# Nanobody substitutions against glutamyl-tRNA amidotransferase

The target was glutamyl-tRNA amidotransferase from Acidobacteriota, possibly a single domain of it.

Target sequence: MNLAEKIQSDLVEAMRAKDELRLSVLRGIKSAIKLKEVEKIRTLDESETIQILQTLVKQRKESIEQFTKGNRPELAAKETKELGIIESYLPRGATEAEMDAAISKAIAETAANSMKQMGAVVKAAKSALQGKTVDGKILSDRVREHLSKLG

Starting nanobody, numbered sequentially along the chain: EVQLVESGGGLVRAGGSLRLSCAASLRTSSGIEYVMGWFRQDPGKEREFVAAIDMDEGITSYPDSVKGRFTISKDNARNAVYLQMNNLKPEDTAVYYCAVLLRDIRAGRWDRYWGQGTQVTVSS

Predicted structure:
């Protein structure tokens, strides 16, 4: 079952269970997919569906940050619940241990000894984490931490 | 069968505004999704996406080239959409086509229906 089919199946289940929050989130996901398919005049592939989900995740994280700064914790909590639903459709995120292992391997593979090789290390670490979700800024920051300890 | 009636095109100076209208004659049933929108085409070029609205959820989509200047809205009772075009530029000159896209929720393909097009000309 591909991702779009799973989203559709879960939407039907949310309707049956009368799960209003999940239903609302899933309808929004499906609508975002539909509009992109109209724009492209074709059905989206799995990678494109993942990109839509990642955009929705980014929007929720930004909203959580803004509501937290504005001292609106009830709104931030709602956005956090929505975020959790959306993230459940993305590949599992890399753990800190998995990132550290991938970075250590990448440093060895590239023979990196300073910040001069940061780009090469980030590229190699991303490749080692294939199949897992990784925030690019978090990975870059963590690579920077590892490289700074070498020099 | 789907019939589309477009209106609102014309000549306008740069910085001006136009409002396009499109009404669809269509019959939908349970399990049919539909989206309405606008595309535009310069002579000798491919059709370009301009705006779309999910007729059920009301969610809209725009390319960067028109975002903030164009607004699509709907009237479900009339099966109609409107495109408000503000701060028009000469590069917005094109034939604008209304579109209805239908899909059975169980099927994977969109059936597409186009209007006849309406000319929008933006002069310097």

All structures and binding outcomes described here came from computation, and none was measured.

## CDR contacts along the target helix

The first step combined E33D in CDR1 with E57Y in CDR2. The binder's Glu33 had formed salt bridges with target Lys30 and Lys34, while its Glu57 had rested against target Arg27 and Ser31. The predicted effect was neutral, and the starting design remained the running best. Asp33 kept both salt bridges, Tyr57 touched only Arg27, and binder Asp56 gained a salt bridge to Lys34. A shorter acid apparently still reached the lysines, although neither substitution was tested alone.

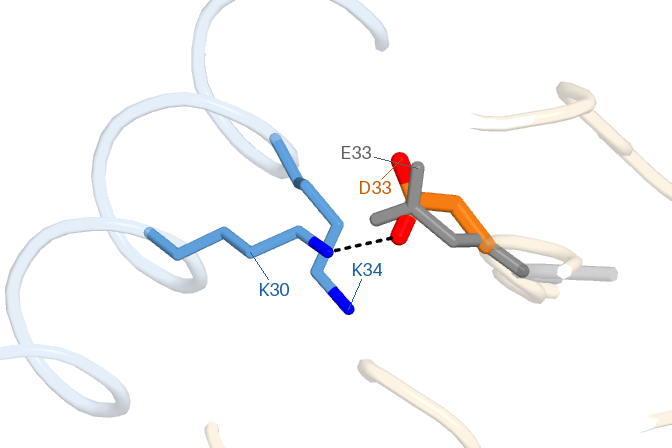
E33D beside target Lys30 and Lys34, with the old side chain in gray, the new one in orange and target residues in blue. In every panel, a dashed line is a polar contact in that particular model; the text counts only contacts that most of the models share.

R103I replaced a CDR3 arginine that had made a salt bridge with target Glu37. The predicted effect was negligible, and the arginine stayed. Ile103 lay against target Lys34 instead, and binder Gly108 lost its backbone hydrogen bond to target Thr43. New nonpolar contact may have offset the lost polar interactions.

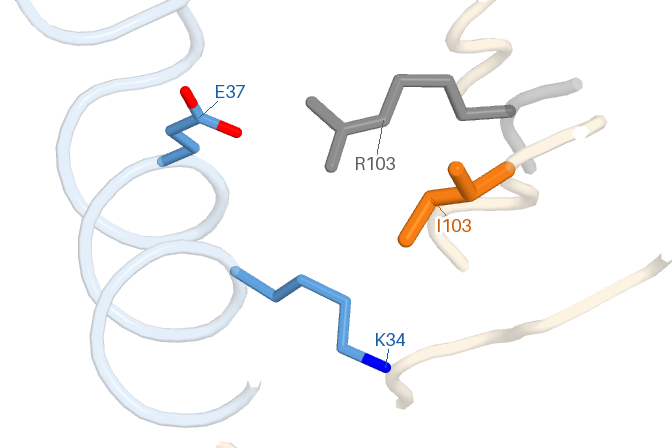
R103I with target Lys34 and Glu37.

Next came D54S in CDR2, where the aspartate had hydrogen-bonded to target Ser31 and formed a salt bridge with target Lys34. This had a negative predicted effect and was dropped. The complex could not be modelled reliably, so the new contacts were unknown. Serine is shorter and uncharged, making loss of the lysine pairing a plausible cause.

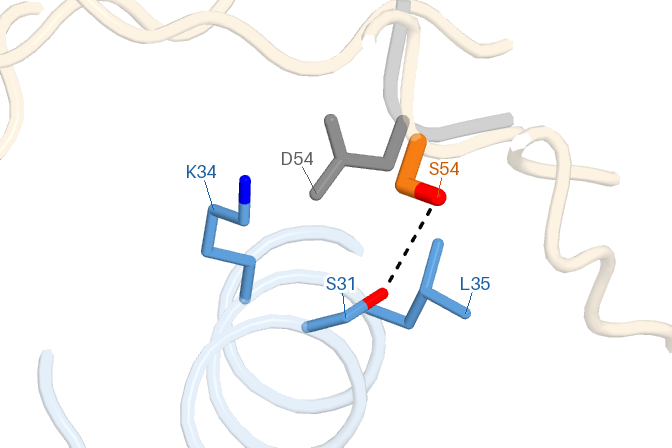
D54S with target Ser31, Lys34 and Leu35.

E57D shortened the CDR2 glutamate that had lain against target Arg27 and Ser31. The predicted effect was negative, so Glu57 was retained. No dependable binding geometry emerged. Because the charge was unchanged, the result suggested that side-chain reach or local loop shape mattered here.

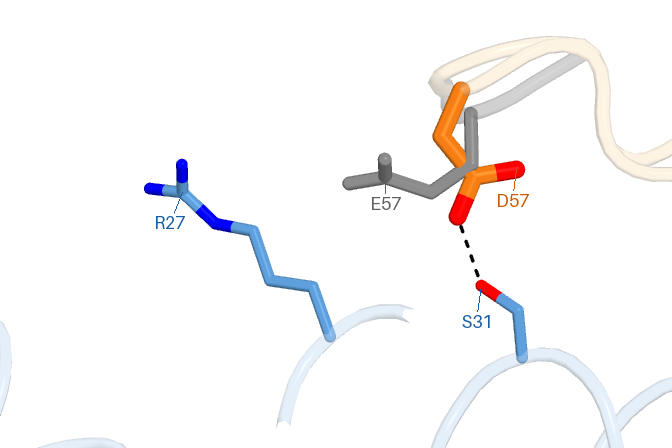
E57D with target Arg27 and Ser31.

A52L enlarged a CDR2 alanine that had only grazed target Leu35 and Val38. With a neutral predicted effect, it was not carried forward. Leu52 made contact with target Val38 and Glu39, but binder Phe39 lost touch with target Ile41, and binder Gly108 no longer bonded to target Thr43. The extra bulk seemed to trade one set of contacts for another.

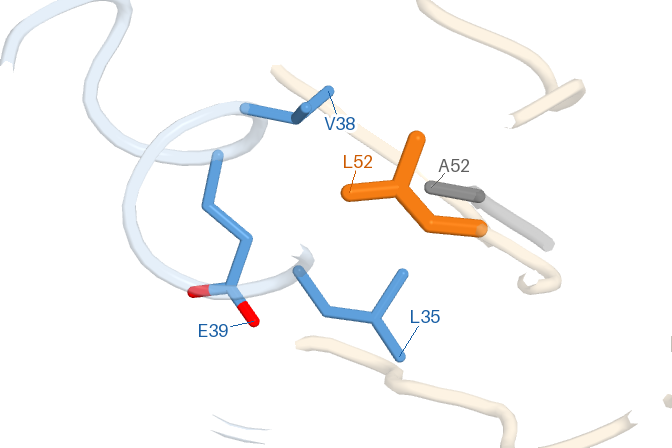
A52L with target Leu35, Val38 and Glu39.

In CDR3, W110Y exchanged a tryptophan that had touched target Lys34 and Val38 and hydrogen-bonded to target Glu37. There was essentially no predicted effect, and Trp110 stayed. Tyr110 sat against Thr43 in the target's loop, while binder Phe39 and Ala52 picked up Val38 and binder Arg103 picked up Lys34. These residues may have compensated for the smaller ring.

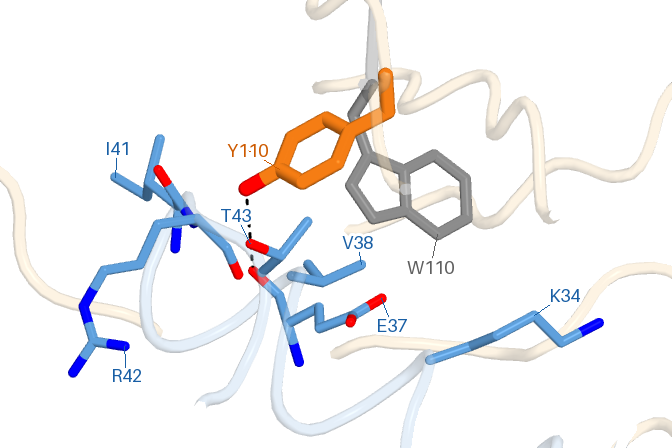
W110Y with target Lys34, Glu37, Val38, Ile41, Arg42 and Thr43.

E57K reversed the charge of the binder glutamate that had contacted target Arg27 and Ser31. The predicted effect was strongly negative, and the substitution was discarded. There was no trustworthy pose to inspect, but repulsion between the lysine and Arg27 was a reasonable inference. An acid did not appear essential, since tyrosine had been tolerated here alongside E33D.

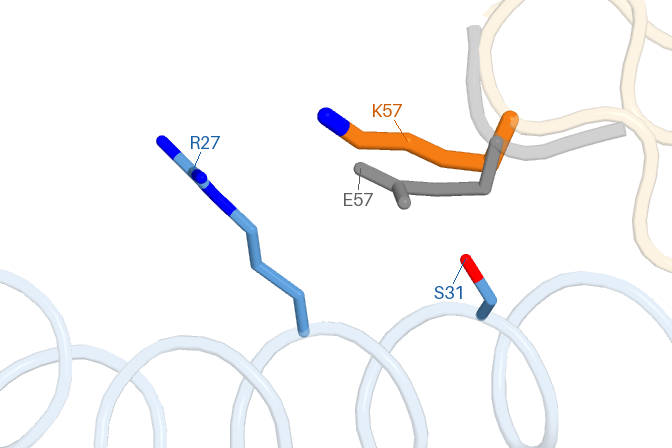
E57K with target Arg27 and Ser31.

## Around target Val38, Gln8 and Ser31

L101V and I105L were made together in CDR3, where Leu101 had touched target Val38 and Ile105 had touched target Gln8. Their joint predicted effect was neutral, and neither was kept. Each new side chain held the same partner as the old one, with some contacts gained and others lost nearby. These conservative exchanges probably offered the target much the same nonpolar surface.

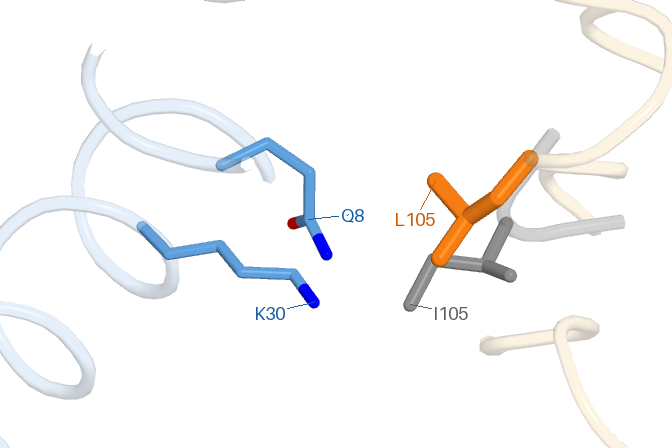
I105L with target Gln8 and Lys30.

L101M changed only the binder leucine that had rested on target Val38. Here the predicted effect was positive, and the variant became the running best. Met101 still met Val38, and binder Trp110 added close contact with target Glu37. Methionine is longer than leucine and unbranched, so it may have fitted the helix surface more easily than either leucine or valine.

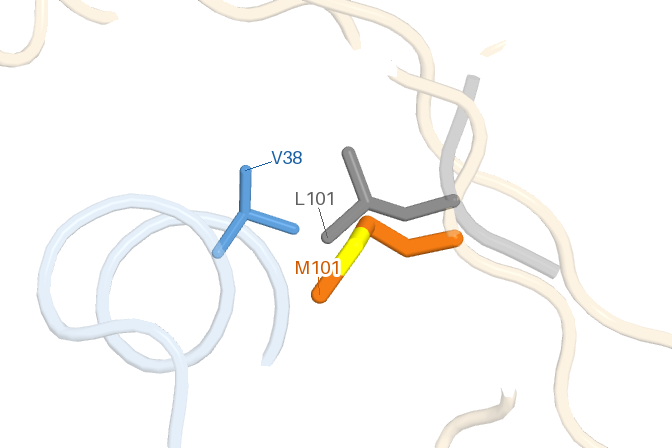
L101M with target Val38.

On this new background, D54Q replaced the CDR2 aspartate that had held a hydrogen bond to target Ser31 and a salt bridge to target Lys34. A large negative predicted effect followed, and Asp54 stayed. The binder could not be placed with confidence. Glutamine and serine both lack the negative charge, which pointed to a need for an acid near Lys34, and glutamine's extra length may have added a steric cost.

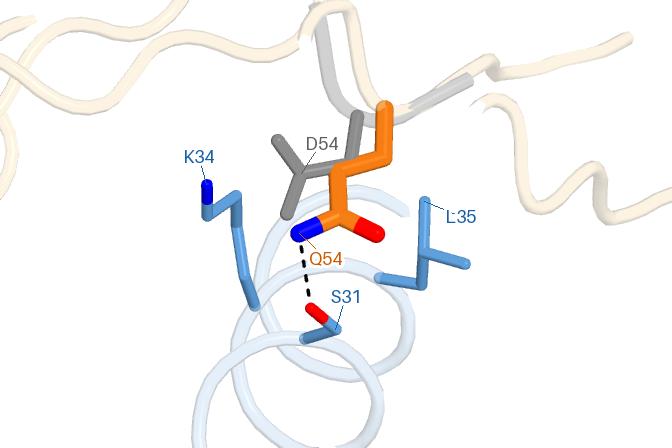
D54Q with target Ser31, Lys34 and Leu35.

The following step paired T60I in CDR2 with I105V in CDR3. Thr60 had made only marginal contact with target Leu35, and Ile105 had leaned on target Gln8. The pair was negative in its predicted effect and was set aside. Ile60 remained at the fringe of Leu35, while Val105 merely brushed target Gln8 and Lys30. Reduced contact with Gln8 could explain this, but a cost from T60I could not be excluded.

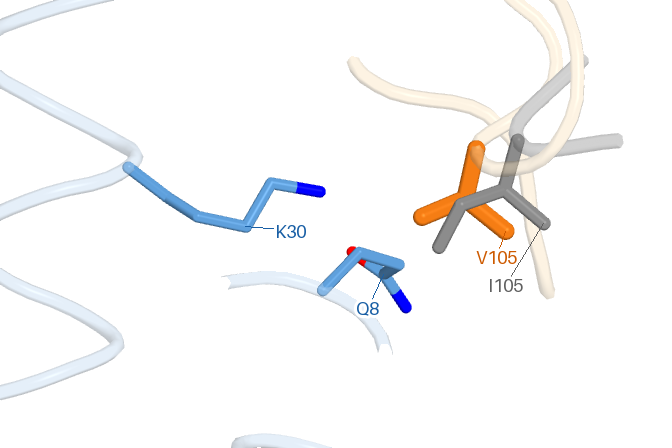
I105V with target Gln8 and Lys30.

I59V trimmed a CDR2 isoleucine that, in the running best, had contacted target Leu35. The predicted effect was neutral, leaving Ile59 in place. Val59 touched both Leu35 and target Ser31, so the isoleucine's extra carbon seemed to contribute little.

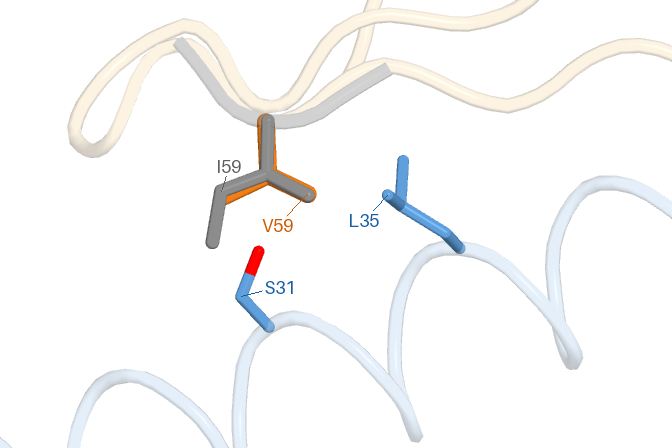
I59V with target Ser31 and Leu35.

## The helix's charged residues and the adjoining loop

I59Y and W110R were introduced in one step. Binder Ile59 had touched target Leu35, and binder Trp110 had lain against target Lys34 and Glu37, hydrogen-bonding to the latter. Together they had a positive predicted effect, and both joined Met101 in the running best.

Tyr59 settled against target Gly28 and Ser31. Arg110 formed a salt bridge with Glu37 and a hydrogen bond with target Thr43, while binder Arg112 lost a hydrogen bond to the backbone of target Ile41. A glycine leaves room on a helix for a flat ring, and arginine complements glutamate, so this step alone left either substitution a possible cause.

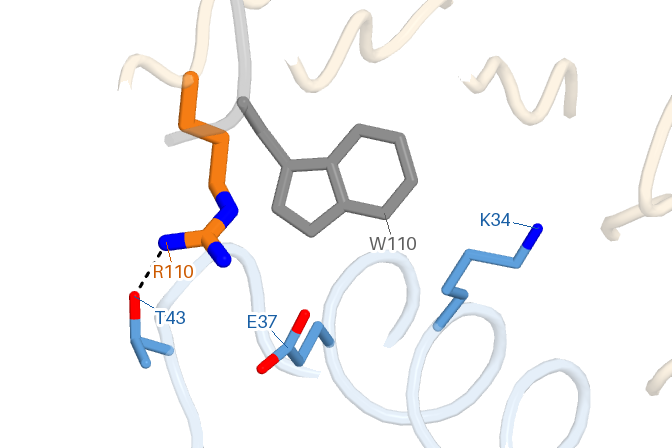
W110R with target Lys34, Glu37 and Thr43.

E33H put histidine in place of the CDR1 glutamate that had paired with target Lys30 and Lys34. Its predicted effect was sharply negative, and Glu33 was kept. His33 made neither salt bridge and scarcely reached Lys34, and binder Ile105 lost its contact with target Gln8. Histidine is mostly uncharged at neutral pH. Given the earlier tolerance of aspartate, negative charge was probably what this position required.

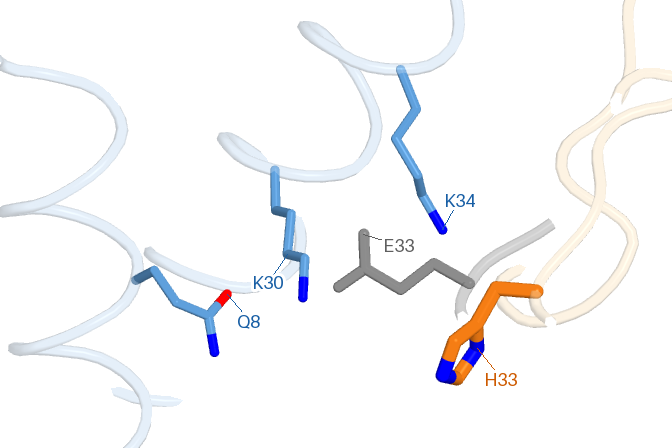
E33H with target Gln8, Lys30 and Lys34.

R110W restored the binder's original tryptophan while retaining Tyr59. Arg110 had been bonded to target Glu37 and Thr43. The reversal had no appreciable predicted effect, so the running best kept the arginine. Trp110 again lay against target Lys34 and Glu37 and hydrogen-bonded to the glutamate. With the two residues about equivalent here, the gain from the earlier pair most likely came from I59Y.

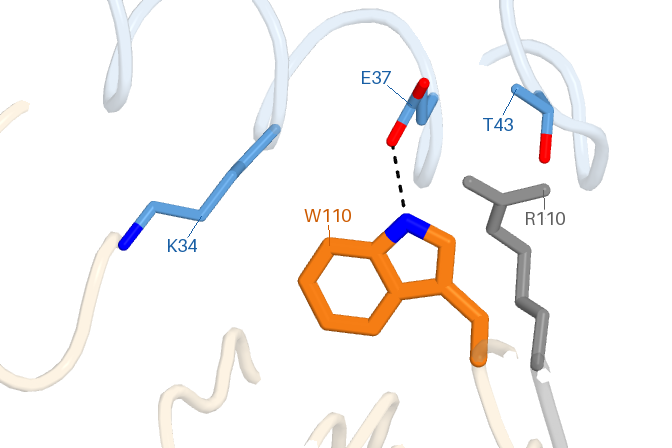
R110W with target Lys34, Glu37 and Thr43.

R112Q removed the charge from a CDR3 position where arginine had rested against target Ile41. The predicted effect was positive, making this the running best. Gln112 kept that contact and hydrogen-bonded to the backbone of target Val38. Binder Phe39 gained contact with target Glu39, and binder Arg110 met target Arg42 but lost its salt bridge to target Glu37. Backbone carbonyls near the end of a helix often lack partners, so the amide may have helped by satisfying one.

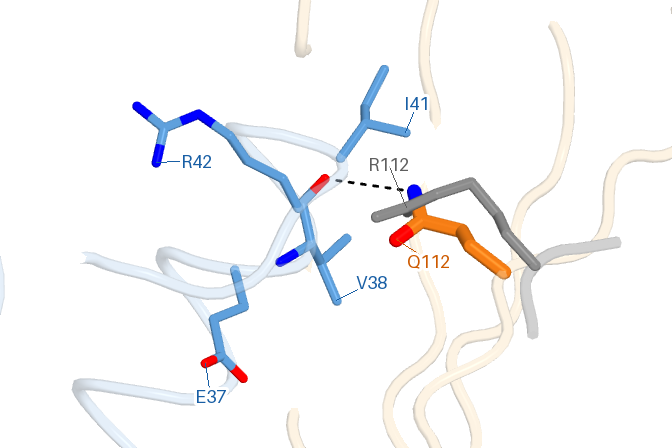
R112Q with target Glu37, Val38, Ile41 and Arg42.

## The interface as a whole

The best design overall carried I59Y, L101M, W110R and R112Q. Relative to the start, their combined predicted effect was strongly positive, and the interface was modelled with confidence.

Final sequence: EVQLVESGGGLVRAGGSLRLSCAASLRTSSGIEYVMGWFRQDPGKEREFVAAIDMDEGYTSYPDSVKGRFTISKDNARNAVYLQMNNLKPEDTAVYYCAVMLRDIRAGRRDQYWGQGTQVTVSS

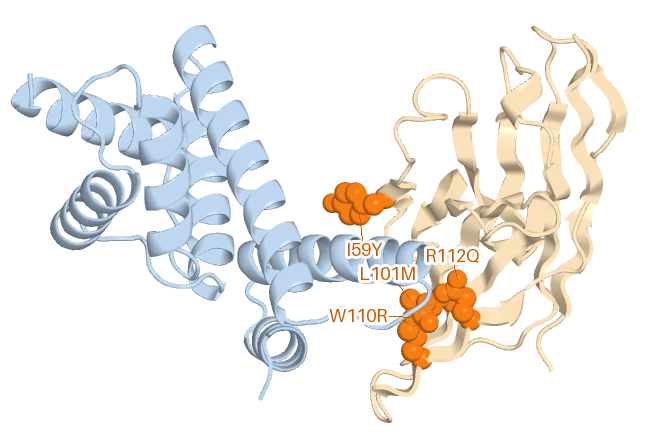
The whole final complex, with the target in pale blue, the binder in pale orange and side chains that differ from the start as orange spheres.

The predictions favored a binder that met the target's Lys30 and Lys34 with acids. Binder position 33 suited glutamate, and apparently aspartate too, while position 54 suited aspartate, which also hydrogen-bonded to target Ser31. Binder position 57, beside target Arg27, seemed to need good reach without positive charge.

Around those charges, the models preferred tyrosine at binder position 59 against target Ser31, and flexible, nonpolar methionine at 101 against target Lys34 and Val38. Isoleucine or leucine at binder position 105 reached target Gln8. At the end of the helix, a neutral amide was favored at binder position 112, while framework Phe39 and Trp114, which were never varied, contacted target Ile41. Binder positions 52, 103 and 110 were more permissive, with arginine, tryptophan and tyrosine all accommodated at 110.

The substitutions to avoid, according to the predictions, were those that removed the acid at binder position 33 or 54, those that shortened the side chain at 57 or made it positive, and the combination of T60I with I105V.